# A nanobody against a cupin protein, swap by swap

The starting design is a nanobody that lies against a cupin domain-containing protein from Pseudomonadota, mainly through its CDR3 loop. Nothing here was measured: structures and binding effects alike are computed predictions.

Target: MIAPIPFDGPLPAPVEFRPPAERILGGDPVQRAWNLHASADGRFNSGIWEGAVGRWRVIFTESEFCHVLSGVIAVTGDDGSEHVFRAGDAFVSPAGFTGIWDVREPARKYYAVYE

Starting design: QVQLQESGGGLVQAGGSLRLSCAASGGTISTLNMAWFRQAPGKAREFAAGIDRNGGDTDYEDSVKGRFTISRDNAKNTMYLQMNSLKPEDTAVYYCAASKRKKKLNKGQIRLYLYWGKGTQVTVSS

Co-folded model of the target and the binder:
Amino acid sequence: MIAPIPFDGPLPAPVEFRPPAERILGGDPVQRAWNLHASADGRFNSGIWEGAVGRWRVIFTESEFCHVLSGVIAVTGDDGSEHVFRAGDAFVSPAGFTGIWDVREPARKYYAVYE
Amino acid sequence: QVQLQESGGGLVQAGGSLRLSCAASGGTISTLNMAWFRQAPGKAREFAAGIDRNGGDTDYEDSVKGRFTISRDNAKNTMYLQMNSLKPEDTAVYYCAASKRKKKLNKGQIRLYLYWGKGTQVTVSS
Repeated sequence: MIAPIPFDGPLPAPVEFRPPAERILGGDPVQRAWNLHASADGRFNSGIWEGAVGRWRVIFTESEFCHVLSGVIAVTGDDGSEHVFRAGDAFVSPAGFTGIWDVREPARKYYAVYE
Repeated sequence: QVQLQESGGGLVQAGGSLRLSCAASGGTISTLNMAWFRQAPGKAREFAAGIDRNGGDTDYEDSVKGRFTISRDNAKNTMYLQMNSLKPEDTAVYYCAASKRKKKLNKGQIRLYLYWGKGTQVTVSS
């Protein structure tokens, strides 16, 4: 049976991970992800992400919608522009974005990714 | 759904070799991008090696490049990691992972791997 998937229920065990070492610019950016839904073809994924304080280089190949629930995330593009996102903020990281994520306070977000 | 099972871990002396296997059941790996990740004691999981669904595009974490070789045999529904010149810092639980996404995932996209094995311990003694 196909039904809505609430994000506020019990969560499975997360995947806990770090960016590749060569991409880490500061801190120890340990992350957790709960991938709560994937479409049958794998093109759409959605879930919850948490990140510890840290700073690392990102290379995104998919568009990603983010809704920040808590913490502070600063995102700097390769053009040097900086955007700071806090609880309640939403943004899209478009496919092809490269730059730096700087988690300044431990953060939690909802995400949806499309390729 | 696809289930992944690692094997081939164990205790080996520094400088030695091991070959890890990741056997799949409940589905075929021929449509999956796959990778090996490792988790040292007290640390988060990190990328070790990745391979696209066709076997033609591989990627390695810098510290294992030249020592580890990822490969796949779609007819046997199995992915492999040949680990040579092992060092004590290679000690970790090794996990195989897979993604249905069409594009090969880069080494920073661990969140997009949705199928995971339970892991196999590799211990490298000095």

Numbering is sequential along each chain, with no antibody scheme. The binder's lysine- and arginine-rich CDR3 meets the target's acidic E22, E62, E64 and E115, and reaches its hydrophobic V15, F17 and V113. Framework residue R45 forms backbone hydrogen bonds with target E16 and R18.

Every swap is in the binder's CDR3 and is made on the incumbent, the best design so far.

## N106S+I110V+R111L

Q: Binder N106 hydrogen-bonds to target R23 and the I59 backbone, I110 rests on target V15 and F17, and R111 forms a salt bridge with target E64. What does N106S+I110V+R111L do?

A: It is expected to hurt greatly, and the start remains the incumbent. No reliable pose emerges. Leucine cannot form the salt bridge, a plausible cost, though any of the swaps could be responsible.

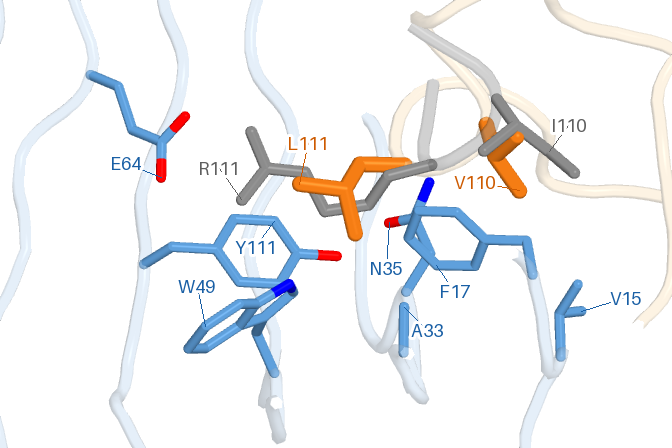
R111L and I110V near target V15, F17, E64 and Y111, with old side chains gray, new ones orange and target residues blue. Here and below, any dashes link polar atoms that lie close in one sampled model; the text goes by what most predictions agree on, which may be fewer bonds.

## R101S+I110V+L114M

Q: Binder R101 bridges to target E62 and E115 and hydrogen-bonds to N45. Binder I110 touches target V15 and F17, and L114 touches target N35. How does R101S+I110V+L114M fare?

A: Predicted affinity decreases sharply, with no dependable placement. Serine lacks arginine's reach and charge, which may matter, but its effect is not isolated.

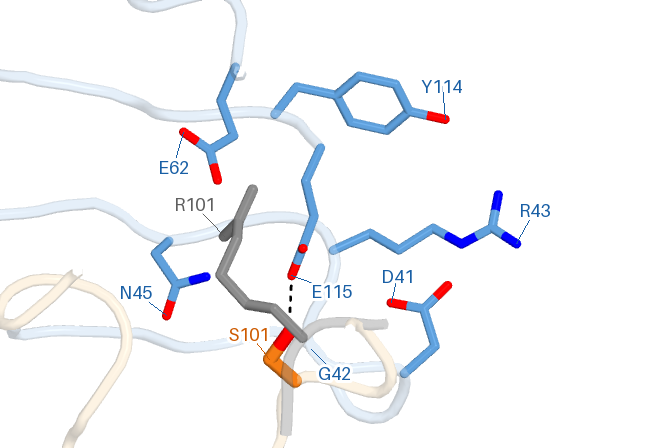
R101S near target N45, E62 and E115.

## N106D

Q: Binder N106 offers a neutral amide to target R23 and the I59 backbone. What follows from N106D?

A: A large predicted gain makes this design the incumbent. D106 forms a salt bridge with target R23 and stays against I59, although binder R101 loses its bridge to target E62. Aspartate keeps asparagine's size while adding a charge opposite to arginine's, which probably explains the gain.

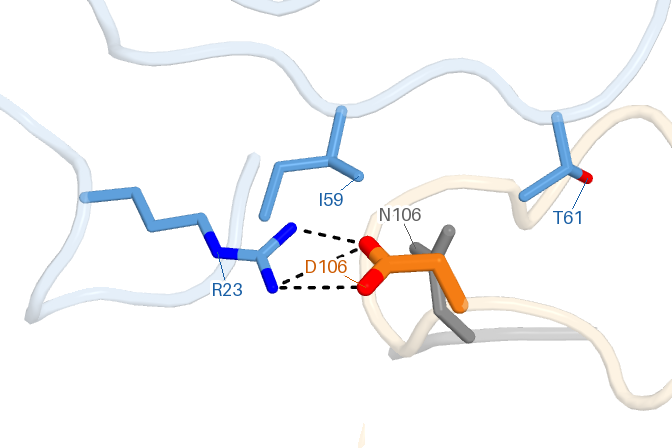
N106D near target R23, I59 and T61.

## K103N+R111W+L112S

Q: Binder K103 hydrogen-bonds to the target's T61 backbone, R111 pairs with target E64 beside F17, A33 and Y111, and L112 touches target E62 and V113. What about K103N+R111W+L112S?

A: This is a far poorer predicted binder, with no trustworthy pose. Tryptophan puts uncharged bulk opposite target E64 and serine gives up hydrophobic surface; either could contribute.

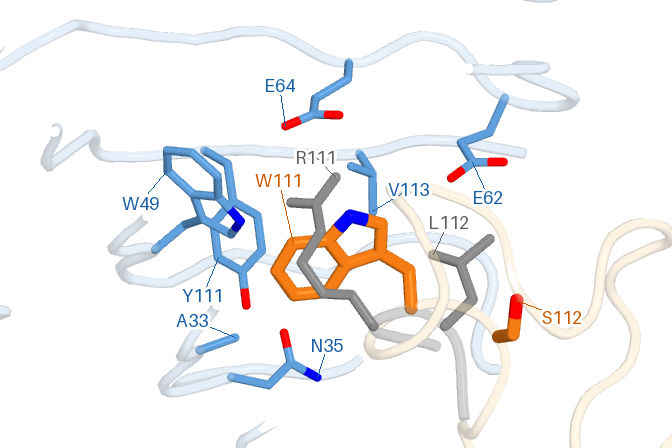
R111W and L112S near target E64, Y111 and V113.

## K100R+Q109N+I110V

Q: Binder K100 hydrogen-bonds to the target's A40 backbone, Q109 hydrogen-bonds to target T61 and E62, and I110 lies on target V15 and F17. Each replacement in K100R+Q109N+I110V resembles the original, so what happens?

A: The modelled interaction gets much weaker. V110 keeps its partners, but R100 loses the hydrogen bond and the shorter N109 only grazes target E62. Similar chemistry with a different reach may leave polar groups unpaired.

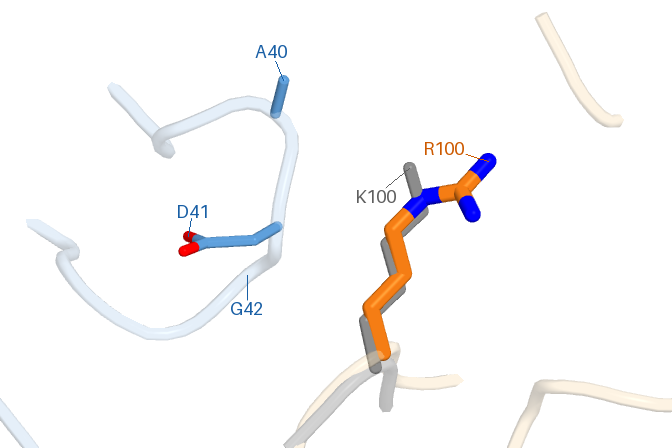
K100R near target A40, D41 and G42.

## G108S+I110K

Q: Binder G108 just brushes target P20 and R23, while I110 sits against target V15 and F17. What does G108S+I110K bring?

A: It brings a large predicted loss. S108 touches target P20, and K110 keeps isoleucine's partners while hydrogen-bonding to the target's E16 backbone. However, binder R45 loses its own backbone bond to E16, so the lysine may be disturbing the framework's fit. Losing glycine's flexibility could also count.

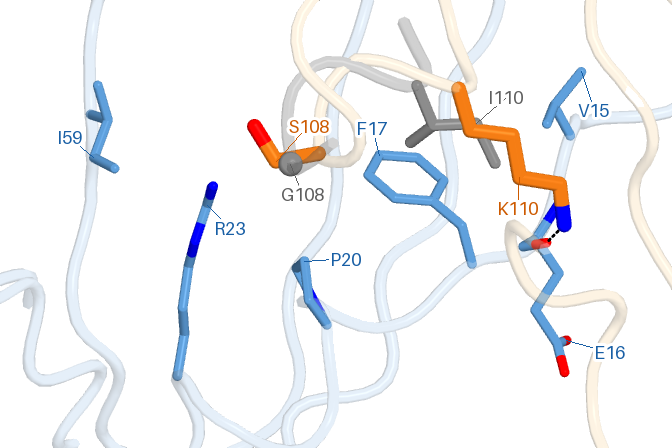
I110K and G108S near target V15, E16, F17 and P20.

## R101K+R111K

Q: Binder R101 hydrogen-bonds to target N45 and the R43 backbone. Binder R111 pairs with target E64, close to the target's positive K109. How does R101K+R111K compare?

A: Predicted affinity increases, and this design becomes the incumbent. K101 bonds to the backbone of target G42 and R43, while K111 keeps arginine's contacts, salt bridge included. The slimmer lysines may fit more easily, but the contacts do not clearly explain the gain.

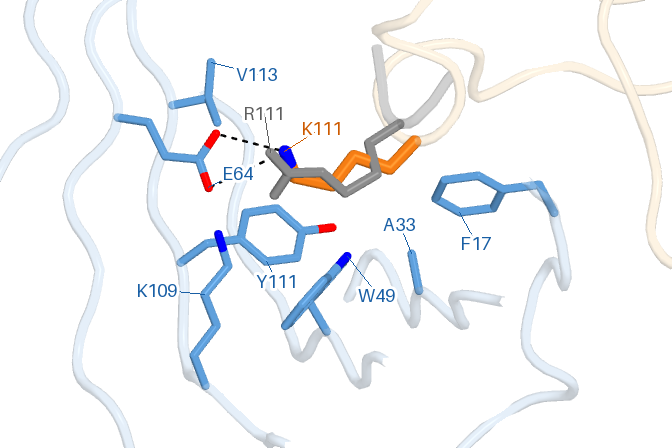
R111K near target F17, E64, K109 and Y111.

## K101R+K102R+I110F

Q: Binder K101 bonds to the backbone of target G42 and R43, K102 bonds through its backbone to target E115, and I110 now touches only target F17. Where does K101R+K102R+I110F lead?

A: It yields a better predicted binder and the new incumbent. R101 hydrogen-bonds to target N45 and the R43 and V113 backbones. R102 keeps the E115 bond and lies against target R43 despite their like charges. F110 spreads across target F17, Q31 and A33. Broader packing and added hydrogen bonds may both contribute.

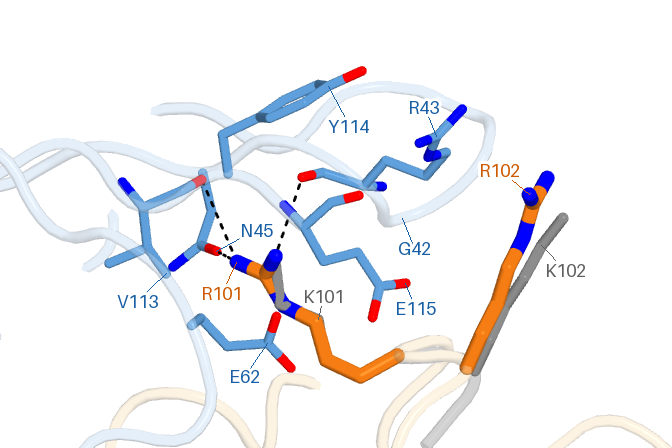
K101R and K102R near target R43, N45, V113 and E115.

## R102W

Q: Binder R102 lies between the target's positive R43 and negative E115. What is the effect of the uncharged ring in R102W?

A: The swap is expected to hurt badly, and the binder finds no convincing pose. Any relief from repulsion is apparently outweighed, perhaps because this spot suits a flexible, positive side chain.

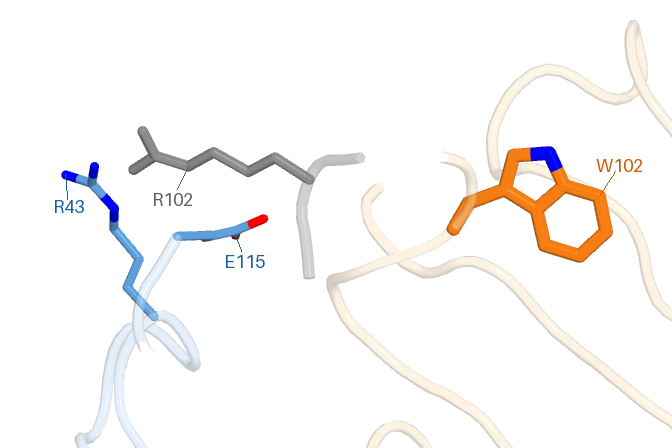
R102W, laid onto the earlier design's pose, near target R43 and E115.

## F110I+K111V

Q: Binder F110 covers target F17, Q31 and A33, and K111 pairs with target E64. What comes of F110I+K111V?

A: Predicted affinity decreases steeply. I110 holds only target F17. V111 touches F17 too and makes backbone hydrogen bonds to target N35 and N45, but the salt bridge is gone. Those bonds seem not to repay the lost charge pair and ring.

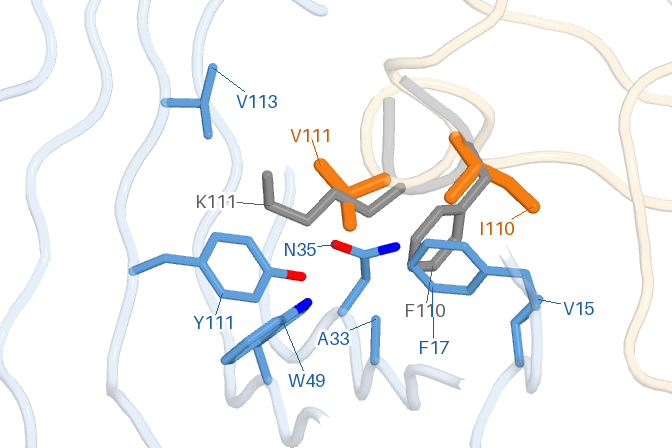
K111V and F110I near target F17, A33, N35 and Y111.

## K100P+R101Y+L112A

Q: Binder K100 bonds to the target's A40 backbone, R101 to target R43, N45 and V113, and L112 leans on V113. How does K100P+R101Y+L112A turn out?

A: The predicted loss is large, and the pose is uncertain. Proline constrains the loop, tyrosine removes a charge and alanine shrinks a hydrophobic contact; their effects cannot be separated.

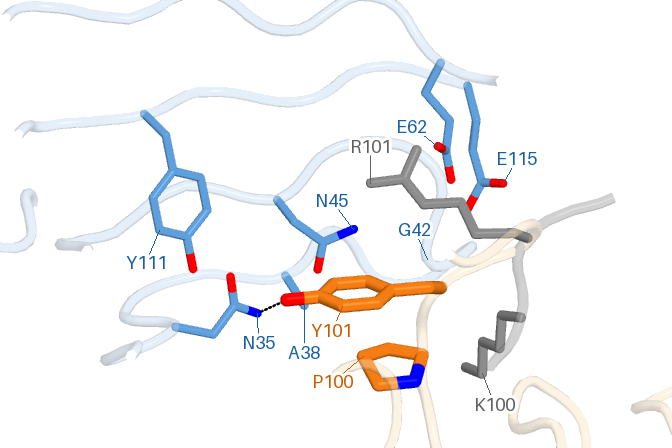
R101Y and K100P near target G42, N45 and E115.

## R102Y+K103R

Q: Binder R102 touches target R43 and E115, and both it and binder K103 bond to E115 through their backbones. What does R102Y+K103R change?

A: The modelled interaction gets far weaker. R103 keeps its bond, but Y102 leaves target E115 and lies against D41 and R43. Binder R101 loses its hydrogen bonds to target R43 and N45. As with tryptophan, a ring at 102 may unsettle the loop, though K103R could share the cost.

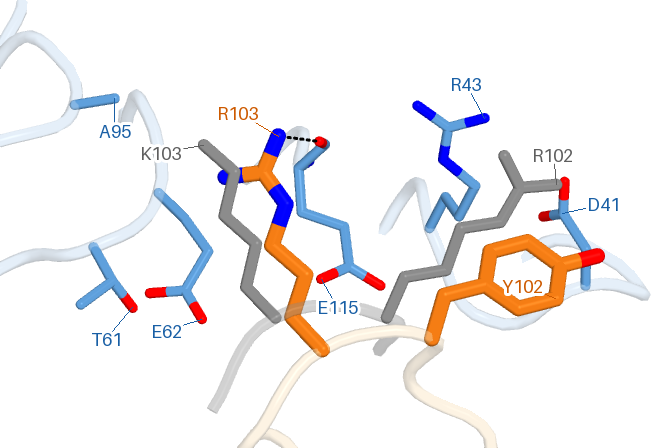
R102Y and K103R near target D41, R43 and E115.

## F110V

Q: Binder F110 spans target F17, Q31 and A33. What does F110V do alone?

A: It makes a poorer predicted binder. V110 reaches only target F17, and the binder's framework F37 loses touch with that residue. This single swap suggests that the ring fills space a small hydrophobic side chain cannot.

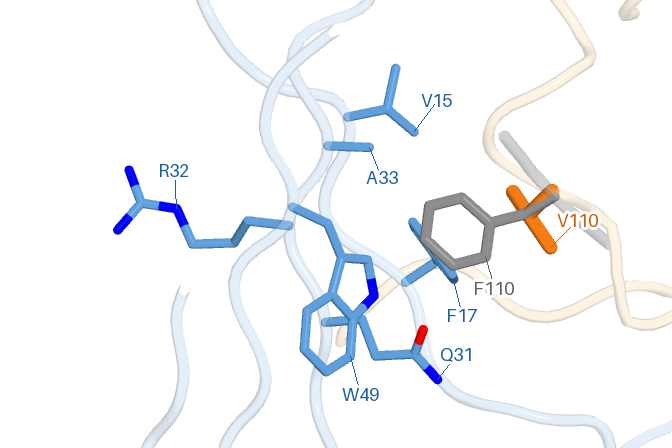
F110V near target F17, Q31 and A33.

## Q109R

Q: Binder Q109 hydrogen-bonds to target T61, near the acidic E62 and E64. How does Q109R perform?

A: Predicted affinity is about unchanged, so the incumbent stays. R109 gives up target T61, touches F60 and forms salt bridges with E62 and E64. These may only offset the lost hydrogen bond and the cost of stripping water from charged groups.

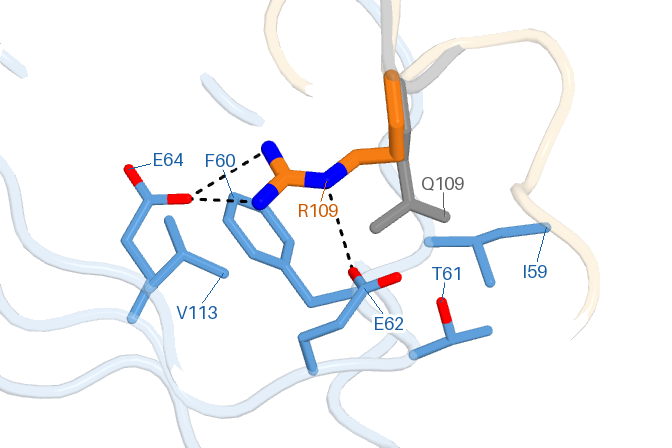
Q109R near target F60, T61, E62 and E64.

## K103N

Q: Binder K103 bonds to target E115 through its backbone. What happens with K103N alone?

A: The modelled interaction holds roughly steady, and the swap is not carried forward. N103 keeps the backbone bond and adds hydrogen bonds to target E62 and E115, which may balance the lost charge. The earlier loss with K103N therefore more likely came from R111W or L112S.

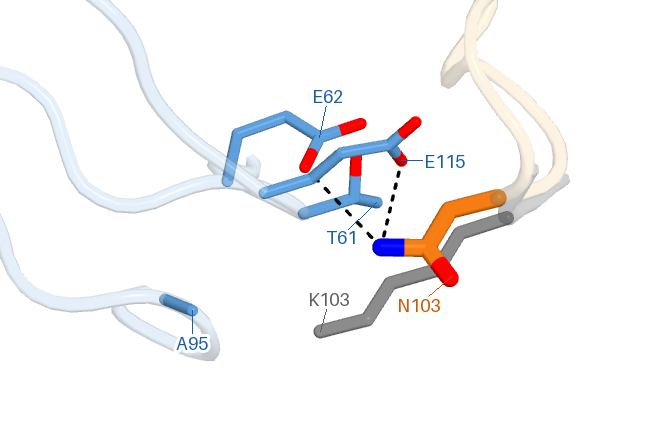
K103N near target T61, E62 and E115.

## K100Y+L114P

Q: Binder K100 bonds to the target's A40 backbone and touches G42, while L114 rests on target N35 and N45. What results from K100Y+L114P?

A: The pair is expected to hurt. Y100 only skims target A40, D41 and G42, and P114 touches target A38 instead of the asparagines. The missing hydrogen bond or proline's rigidity could be the cause.

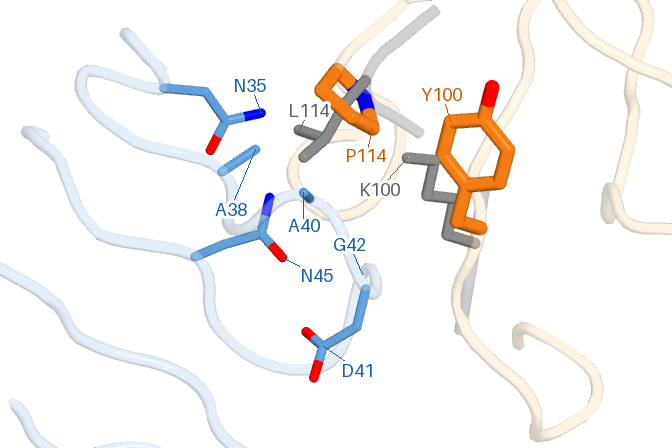
K100Y and L114P near target N35, A38, A40 and N45.

## What this target wants

The best design carries K102R+N106D+I110F+R111K, with position 101 back at arginine. It is a far better predicted binder than the start, and its interface is modelled with confidence.

Final design: QVQLQESGGGLVQAGGSLRLSCAASGGTISTLNMAWFRQAPGKAREFAAGIDRNGGDTDYEDSVKGRFTISRDNAKNTMYLQMNSLKPEDTAVYYCAASKRRKKLDKGQFKLYLYWGKGTQVTVSS

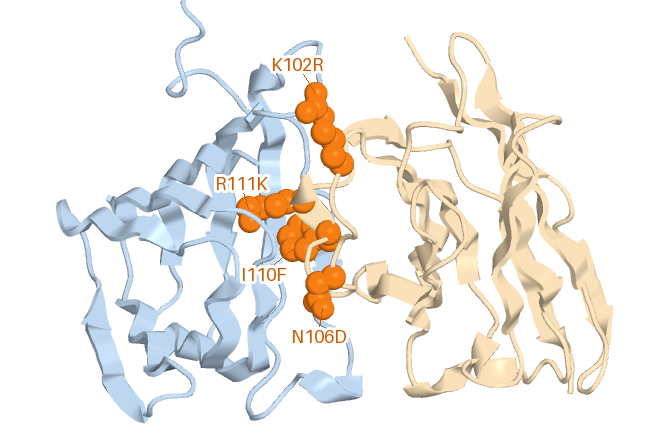
The whole final complex, with the target pale blue, the binder pale orange and side chains that differ from the start as orange spheres.

The predictions favor aspartate at binder position 106 to pair with target R23, and phenylalanine at 110 to cover target F17, Q31 and A33. Single swaps support both. They also favor a flexible, positive residue at 102, beside target E115.

Evidence from combined swaps points to lysine or arginine at 101, facing the target's R43 backbone, and at 111, facing target E64. Less firmly, it favors keeping lysine at 100 for the target's A40 backbone, leucine at 112 and 114 for packing, and the framework's backbone bonds to target E16 and R18.

Binder position 103 tolerates asparagine and 109 tolerates arginine, but their added polar contacts bring no predicted gain. The predictions advise against aromatic rings at 102 and a small side chain at 110 and, more tentatively, against a charge at 110, neutral residues at 101 or 111, and proline at 100 or 114.